The target is a DUF2513 domain-containing protein from Vibrio.

Target sequence: MKRDMALIRRLLLSIEKHPDRISGFNFENYKPEDINYHVALLIDAGLLEGDYVRSHSSSSMAPARFVITSMTWAGHEFLDNLRQEDVWNVIKTKFKDDSVATVIAVAKDLAANFAKKKLKGLMDENEP

Starting nanobody, numbered sequentially along the chain: QVQLVESGGGLVQAGDSLTLSCAASGRTSSVQAYGWFRQHPGKEREFVASIYDFDGETYYADSVKGRFTISRDDVKNMVYLQMNSLKPEDTAVYYCAALRGIGSALKPENYNYWGQGTQVTVSS

Predicted structure:
Amino acid sequence: MKRDMALIRRLLLSIEKHPDRISGFNFENYKPEDINYHVALLIDAGLLEGDYVRSHSSSSMAPARFVITSMTWAGHEFLDNLRQEDVWNVIKTKFKDDSVATVIAVAKDLAANFAKKKLKGLMDENEP
Amino acid sequence: QVQLVESGGGLVQAGDSLTLSCAASGRTSSVQAYGWFRQHPGKEREFVASIYDFDGETYYADSVKGRFTISRDDVKNMVYLQMNSLKPEDTAVYYCAALRGIGSALKPENYNYWGQGTQVTVSS
């Protein structure tokens, strides 16, 4: 199962808006197996609170079922960085094959760097 | 509870443009997607366009792709359908809908809240 950062971003955005526990997703152009794999990845990475069960009779690496109860503080911080278009554009083009842990660190650094550039631009505009 | 009120329907000629508006109110923070559906005379309701609220991804029925554009104004809490190059075949009652749950934004059975509809009539 290959990581899909676009799917990760969509999952986090959707989970943030959903007020109740989640035990299934259905997104256009994504197989349920891919969705379930990414949910398990996000729980294991500590970005989501939840649980999942693998079927012992299945050859699939994706969990058979899951429940998401909430997004963690780490999940919210990651999503806040990842939702920014400047950050997302770099992640989806330059870091799409990197581990979730690497992307978390990179997204934080990119967000800080873009904030510094924006602040510098605002300070330059206000100089006489 | 989400309330939806459509406006902007009317009678136009083939080739004209028309913009439909949908004002959303109530508990809209949990809405996952908004959609436009239409019902032709004597037919069942069909999908026209949808937009996921959380990332702005849009989807269109093949019959309207390239002519219709769905959009969202988060500040005004409005959903729009820009309809260009209108054809007599586009004549229908158009419904705005909101999806709160987890499911495909292309399927009317997944939508929880519906407007009362607005008539669009395209004369040849």

Every structure and outcome here is a computed prediction, and no binding has been measured.

Problem: Does F54L+E57D+L106Y sacrifice predicted binding strength?

Solution: Yes, a great deal. In the parent sequence, the binder's Phe54 in CDR2 lies against the target's helical Arg10, Leu13, Ser14 and Lys17 and its loop residue Phe27. Binder Glu57 grazes target Arg10, and Leu106 in CDR3 rests on target Glu28. The variant has no reliable pose, so its contacts are unknown. Losing the broad aromatic ring is a plausible cause, but the mutations cannot be separated.

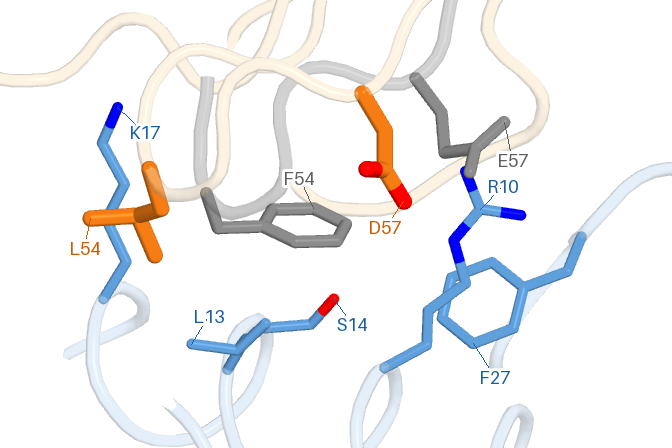
F54L and E57D near target Arg10, Leu13, Ser14, Lys17 and Phe27, with old side chains gray, new ones orange and target residues blue. Only one of the repeated predictions is pictured each time, with dashes for its possible hydrogen bonds; the description keeps to bonds found in a majority of the models.

Problem: If V31A+A105P were made, would you expect a stronger or weaker binder?

Solution: Much weaker, by prediction, with no dependable placement on the target. The binder's Val31 in CDR1 only brushes target Lys17, whereas its Ala105 in CDR3 makes a backbone hydrogen bond to target Glu28. Proline has no amide hydrogen to donate, which may make A105P the costlier mutation.

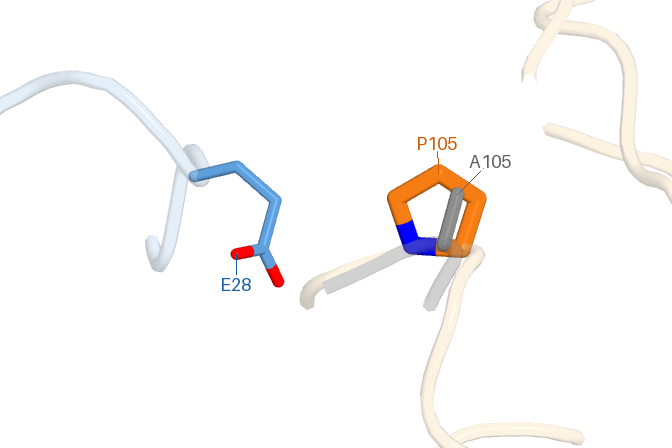
A105P beside target Glu28.

Problem: Does the V31I+L106T variant enhance modelled binding to the target?

Solution: Yes, it enhances predicted binding. Binder Ile31 touches target Lys17 as lightly as valine does. Binder Thr106 keeps leucine's packing on target Glu28 and adds a backbone hydrogen bond to it, while binder Ser104 gains a backbone-to-backbone bond with target Asn26. A small polar side chain may let CDR3 settle closer to this polar loop, although neither mutation is tested alone. This variant becomes the parent sequence.

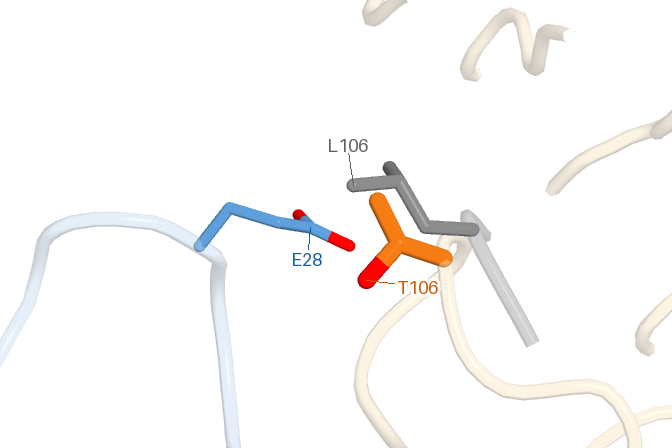
L106T beside target Glu28.

Problem: Should I prioritize Q32N+T106R when choosing which binders to make?

Solution: No; predicted binding falls sharply, and no trustworthy pose emerges. The binder's Gln32 in CDR1 packs against target Ser14 and hydrogen-bonds to both its side chain and its backbone. Asparagine carries the same amide on a shorter arm and may not reach as well. Arginine could in principle pair with target Glu28, but may be too bulky for the place binder Thr106 occupies against it.

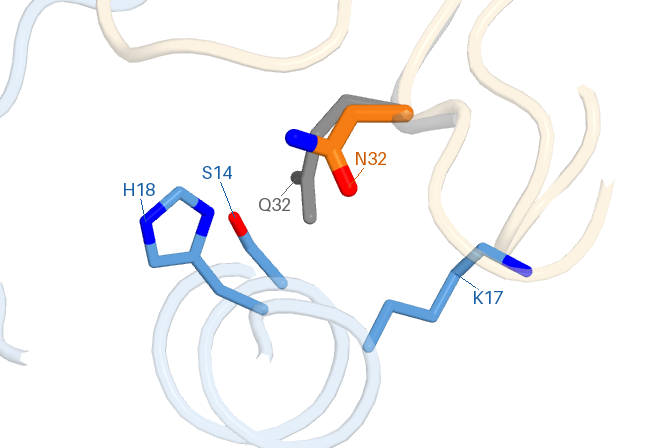
Q32N, laid onto the parent's pose, with target Ser14, Lys17 and His18.

Problem: Categorise E57I+I102P+K107P by prediction: affinity-enhancing, affinity-reducing or affinity-neutral.

Solution: Predicted to be affinity-enhancing. Binder Ile57 leans on target Arg10, as the parent's glutamate does, and binder Pro102 retains isoleucine's packing against target His18, Ile22 and Phe25. Binder position 107 makes no lasting contact either way, and Thr106 actually loses its packing on target Glu28. The contacts therefore do not explain the gain; the prolines might stiffen CDR3 in a useful shape. All three mutations enter the parent sequence.

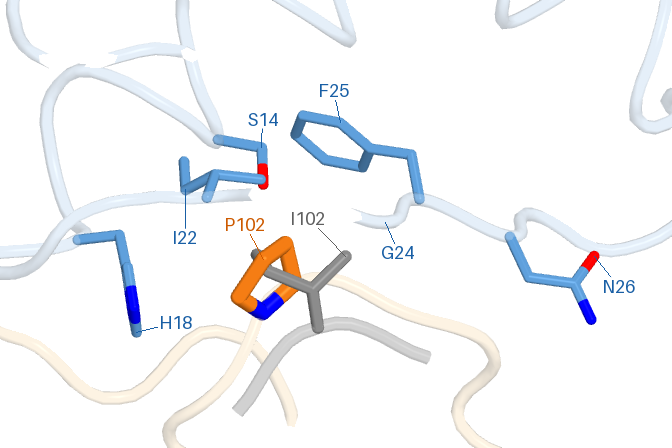
I102P with target Ser14, His18, Ile22, Gly24, Phe25 and Asn26.

Problem: Does D53E+F54M+Y59R sacrifice computed binding strength?

Solution: Yes, heavily, and the binder can no longer be placed with confidence. In the parent's CDR2, Asp53 forms a salt bridge with target Lys17, Phe54 covers the patch between target Arg10 and Phe27, and Tyr59 rests on target Glu28. Glutamate keeps the charge but lengthens the reach, while methionine and arginine replace flat rings with flexible chains. Any of these could spoil the fit.

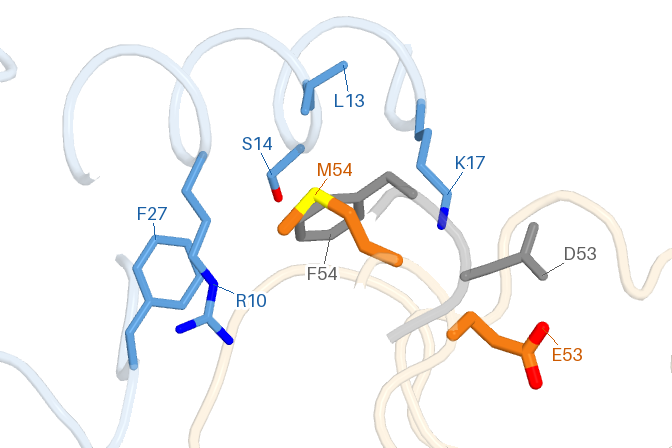
F54M and D53E near target Arg10, Leu13, Ser14, Lys17 and Phe27.

Problem: If F54Y+R100K+A105P were made, would you expect a stronger or weaker binder?

Solution: The prediction is far weaker, without a credible pose. Binder Arg100 in CDR3 merely skims target His18, Pro19 and Asp20, so lysine seems a mild change. Tyrosine keeps the ring at binder position 54 but adds a hydroxyl that may not fit near target Leu13 and Phe27. A105P again threatens the backbone bond to target Glu28, so the loss cannot be pinned on tyrosine.

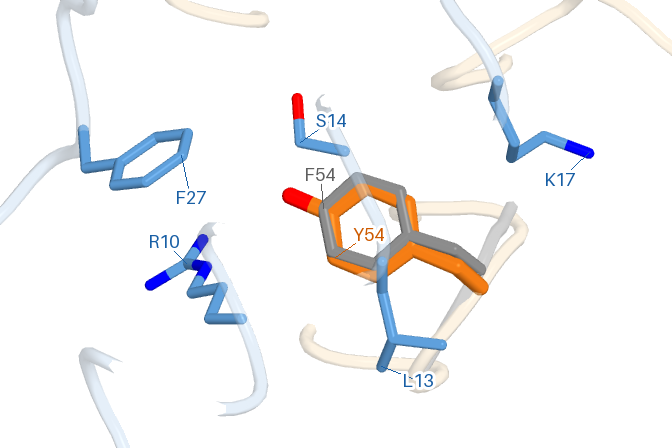
F54Y among target Arg10, Leu13, Ser14, Lys17 and Phe27.

Problem: Does the F54L+I57V variant enhance modelled binding to the target?

Solution: No, it greatly reduces predicted binding and leaves the pose unresolved. Both mutations stay hydrophobic but shrink side chains that lie on target Arg10. Binder Phe54 also spans target Leu13, Ser14, Lys17 and Phe27, making it the likelier source of the loss. With the earlier leucine variant, this suggests that hydrophobicity alone is not enough there.

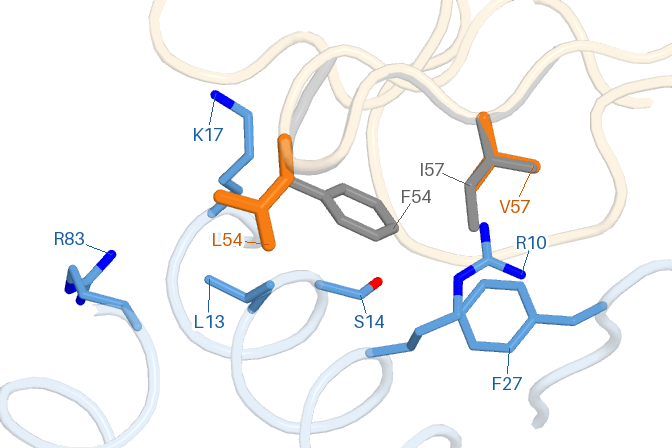
F54L and I57V, laid onto the parent's pose, with target Arg10, Leu13, Ser14, Lys17, Phe27 and Arg83.

Problem: Should I prioritize Y52N+Y59M when choosing which binders to make?

Solution: No, deprioritize it; computed binding drops steeply and no firm pose is found. The binder's Tyr52 packs against target Phe27 and Glu28 and hydrogen-bonds to the latter, which binder Tyr59 also touches. Asparagine is probably too short to do both of Tyr52's jobs, and methionine lacks a flat face. At least one of these CDR2 tyrosines appears important.

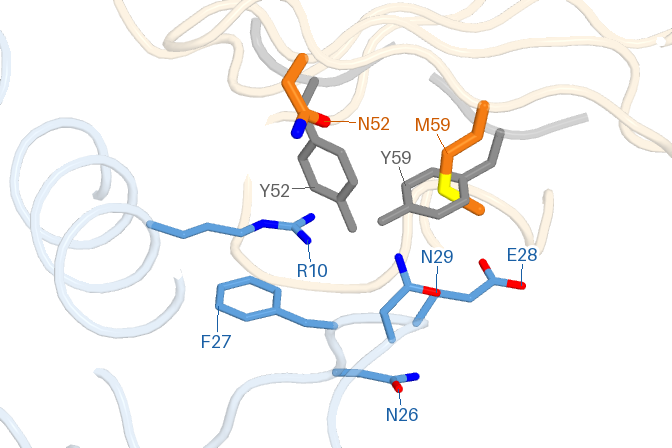
Y52N and Y59M near target Arg10, Asn26, Phe27, Glu28 and Asn29.

Problem: Categorise S29D+I57E+P102T by prediction: affinity-enhancing, affinity-reducing or affinity-neutral.

Solution: Predicted to be roughly affinity-neutral. Binder position 29 in CDR1 bonds to target Lys17 through its backbone, which aspartate preserves. Binder Glu57 has only a glancing contact with target Arg10, where isoleucine packs. Binder Thr102 keeps proline's contacts with target His18, Ile22 and Phe25 and adds hydrogen bonds to the backbones of target Gly24 and Asn26. Gains and losses may cancel, and the parent sequence stays unchanged.

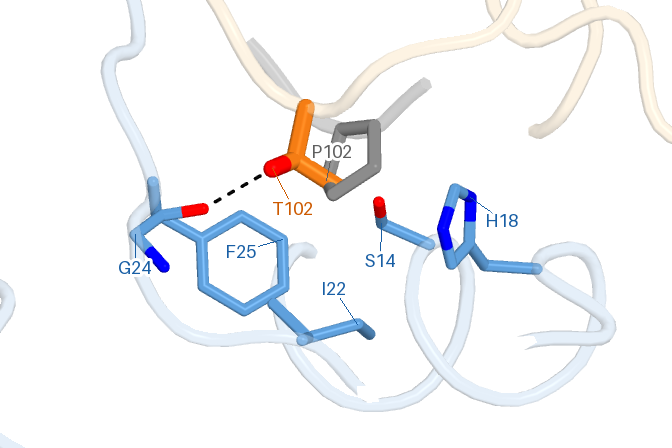
P102T with target Ser14, His18, Ile22, Gly24 and Phe25.

Problem: Does F54D+G103P+T106V sacrifice predicted binding strength?

Solution: Yes, severely, with no convincing pose left. Aspartate at binder position 54 might attract target Arg10 or Lys17, but it puts a charge where a ring covers target Leu13 and Phe27. Proline restricts the backbone at binder Gly103, which runs lightly along target Phe25, Asn26 and Phe27. Valine lacks the hydroxyl with which binder Thr106 now hydrogen-bonds to target Glu28. Each could contribute.

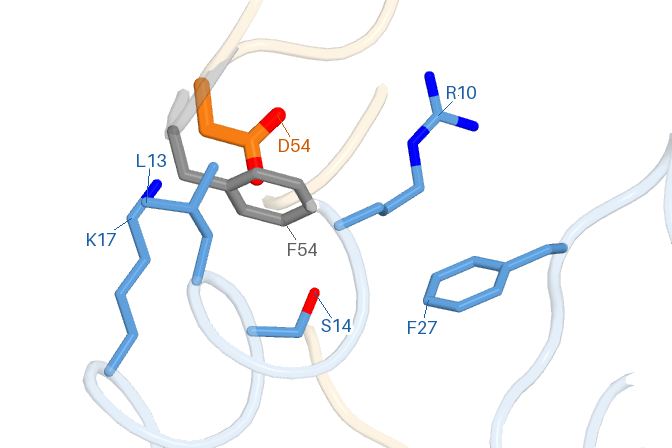
F54D among target Arg10, Leu13, Ser14, Lys17 and Phe27.

Problem: If R100G+G101R were made, would you expect a stronger or weaker binder?

Solution: Stronger, according to the prediction. The binder's arginine moves one place along CDR3, leaving net charge unchanged. Position 100 gives up faint contacts with target Pro19 and Asp20, and both positions still just graze target His18. No new contact accounts for the improvement, though relocating the flexible glycine may ease the loop's shape. The pair is carried into the parent sequence.

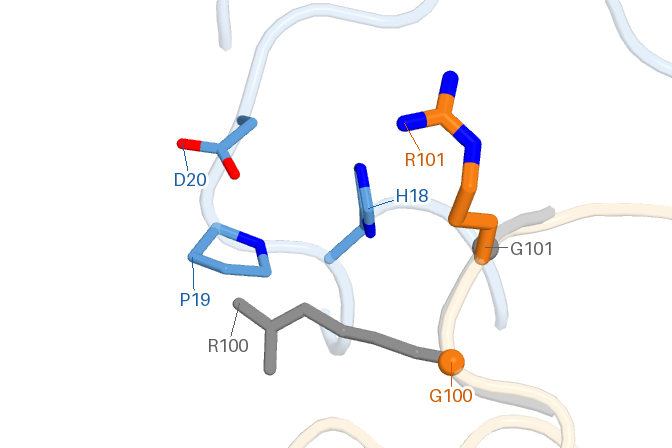
R100G and G101R near target His18, Pro19 and Asp20.

Problem: Does the D53P+F54Y variant enhance modelled binding to the target?

Solution: No, predicted binding is much reduced and the pose becomes uncertain. Proline removes the charge behind binder Asp53's salt bridge to target Lys17 and constrains the backbone beside position 54. Tyrosine may again crowd the target patch that binder Phe54 fills, but it again comes with a proline, so its own cost is unknown.

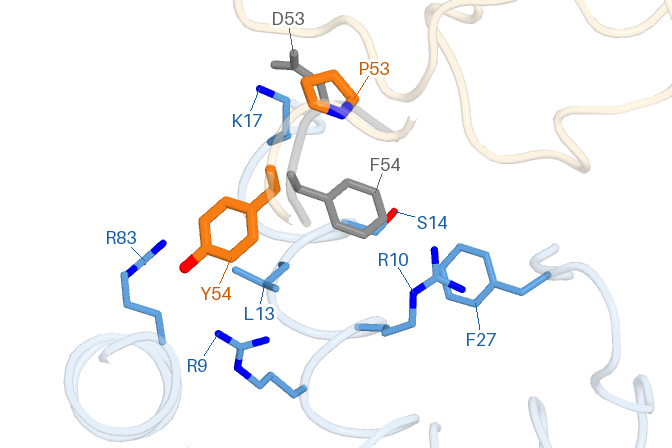
F54Y and D53P, laid onto the parent's pose, with target Arg9, Arg10, Leu13, Ser14, Lys17, Phe27 and Arg83.

Problem: Should I prioritize G103P+S104T when choosing which binders to make?

Solution: No; expected binding falls a long way, and the complex has no settled arrangement. Binder Gly103 passes lightly by target Asn26 and Phe27, while binder Ser104 pairs its backbone with that of Asn26 and hydrogen-bonds to target Glu28. Threonine keeps the hydroxyl, but its branching or the neighbouring proline could push this stretch out of register.

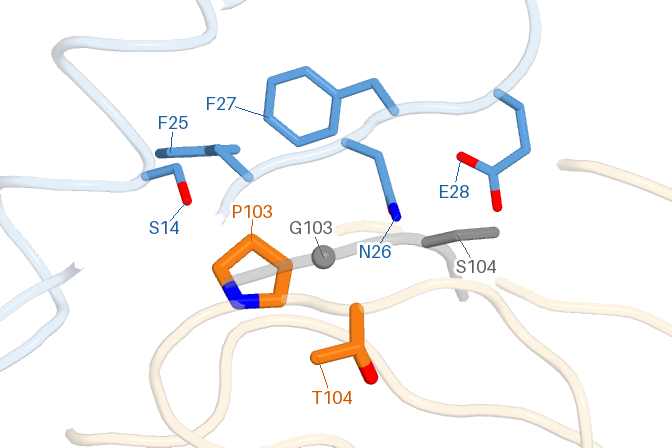
S104T and G103P, laid onto the parent's pose, with target Ser14, Phe25, Asn26, Phe27 and Glu28.

Problem: Categorise Q32N+G103L by prediction: affinity-enhancing, affinity-reducing or affinity-neutral.

Solution: Predicted to be strongly affinity-reducing. Binder Asn32 still hydrogen-bonds to the side chain of target Ser14, but loses glutamine's packing and its bond to that residue's backbone. Binder Leu103 brushes target Asn26 and no longer Phe27, and binder Pro102 comes away from target Ile22. This fits a need for reach at 32 and for glycine's compactness or flexibility at 103, without showing which matters more.

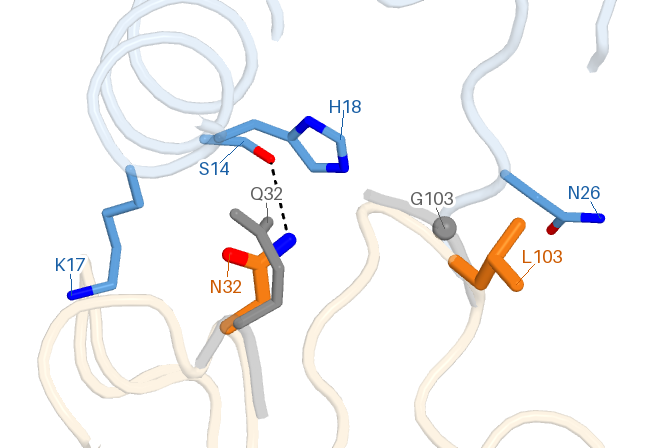
Q32N and G103L with target Ser14, Lys17, His18 and Asn26.

The best design carries V31I+E57I+R100G+G101R+I102P+L106T+K107P. It has a confidently modelled interface and is predicted to bind far better than the start.

Final sequence: QVQLVESGGGLVQAGDSLTLSCAASGRTSSIQAYGWFRQHPGKEREFVASIYDFDGITYYADSVKGRFTISRDDVKNMVYLQMNSLKPEDTAVYYCAALGRPGSATPPENYNYWGQGTQVTVSS

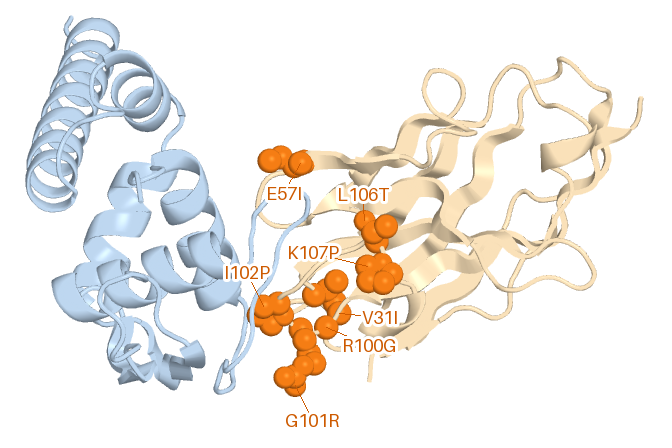
The whole final complex, with the target pale blue, the binder pale orange and side chains that differ from the start as orange spheres.

Against the target's helix, the predictions favor a binder with phenylalanine at 54, covering target Arg10, Leu13, Ser14, Lys17 and neighbouring Phe27. Aspartates at binder positions 53 and 55 flank it, pairing with target Lys17 and Arg10, and binder Gln32 supplies an amide long enough to engage target Ser14 fully.

Along the target's loop, they favor surrounding Glu28 with the binder's Tyr52 and Tyr59, the hydroxyls of Ser104 and Thr106, and the backbone at 105 and 106. Binder position 102 needs to pack against target His18, Ile22 and Phe25, which proline, isoleucine and threonine all do. Binder positions 29, 31, 57, 100, 101 and 107 leave some room for change.

Since mutations always come in combination, the cautions are inferences. The predictions argue against replacing the binder's Phe54, Asp53, Gly103 or the tyrosines at 52 and 59, shortening Gln32, putting proline at 105, or placing a large side chain at 106.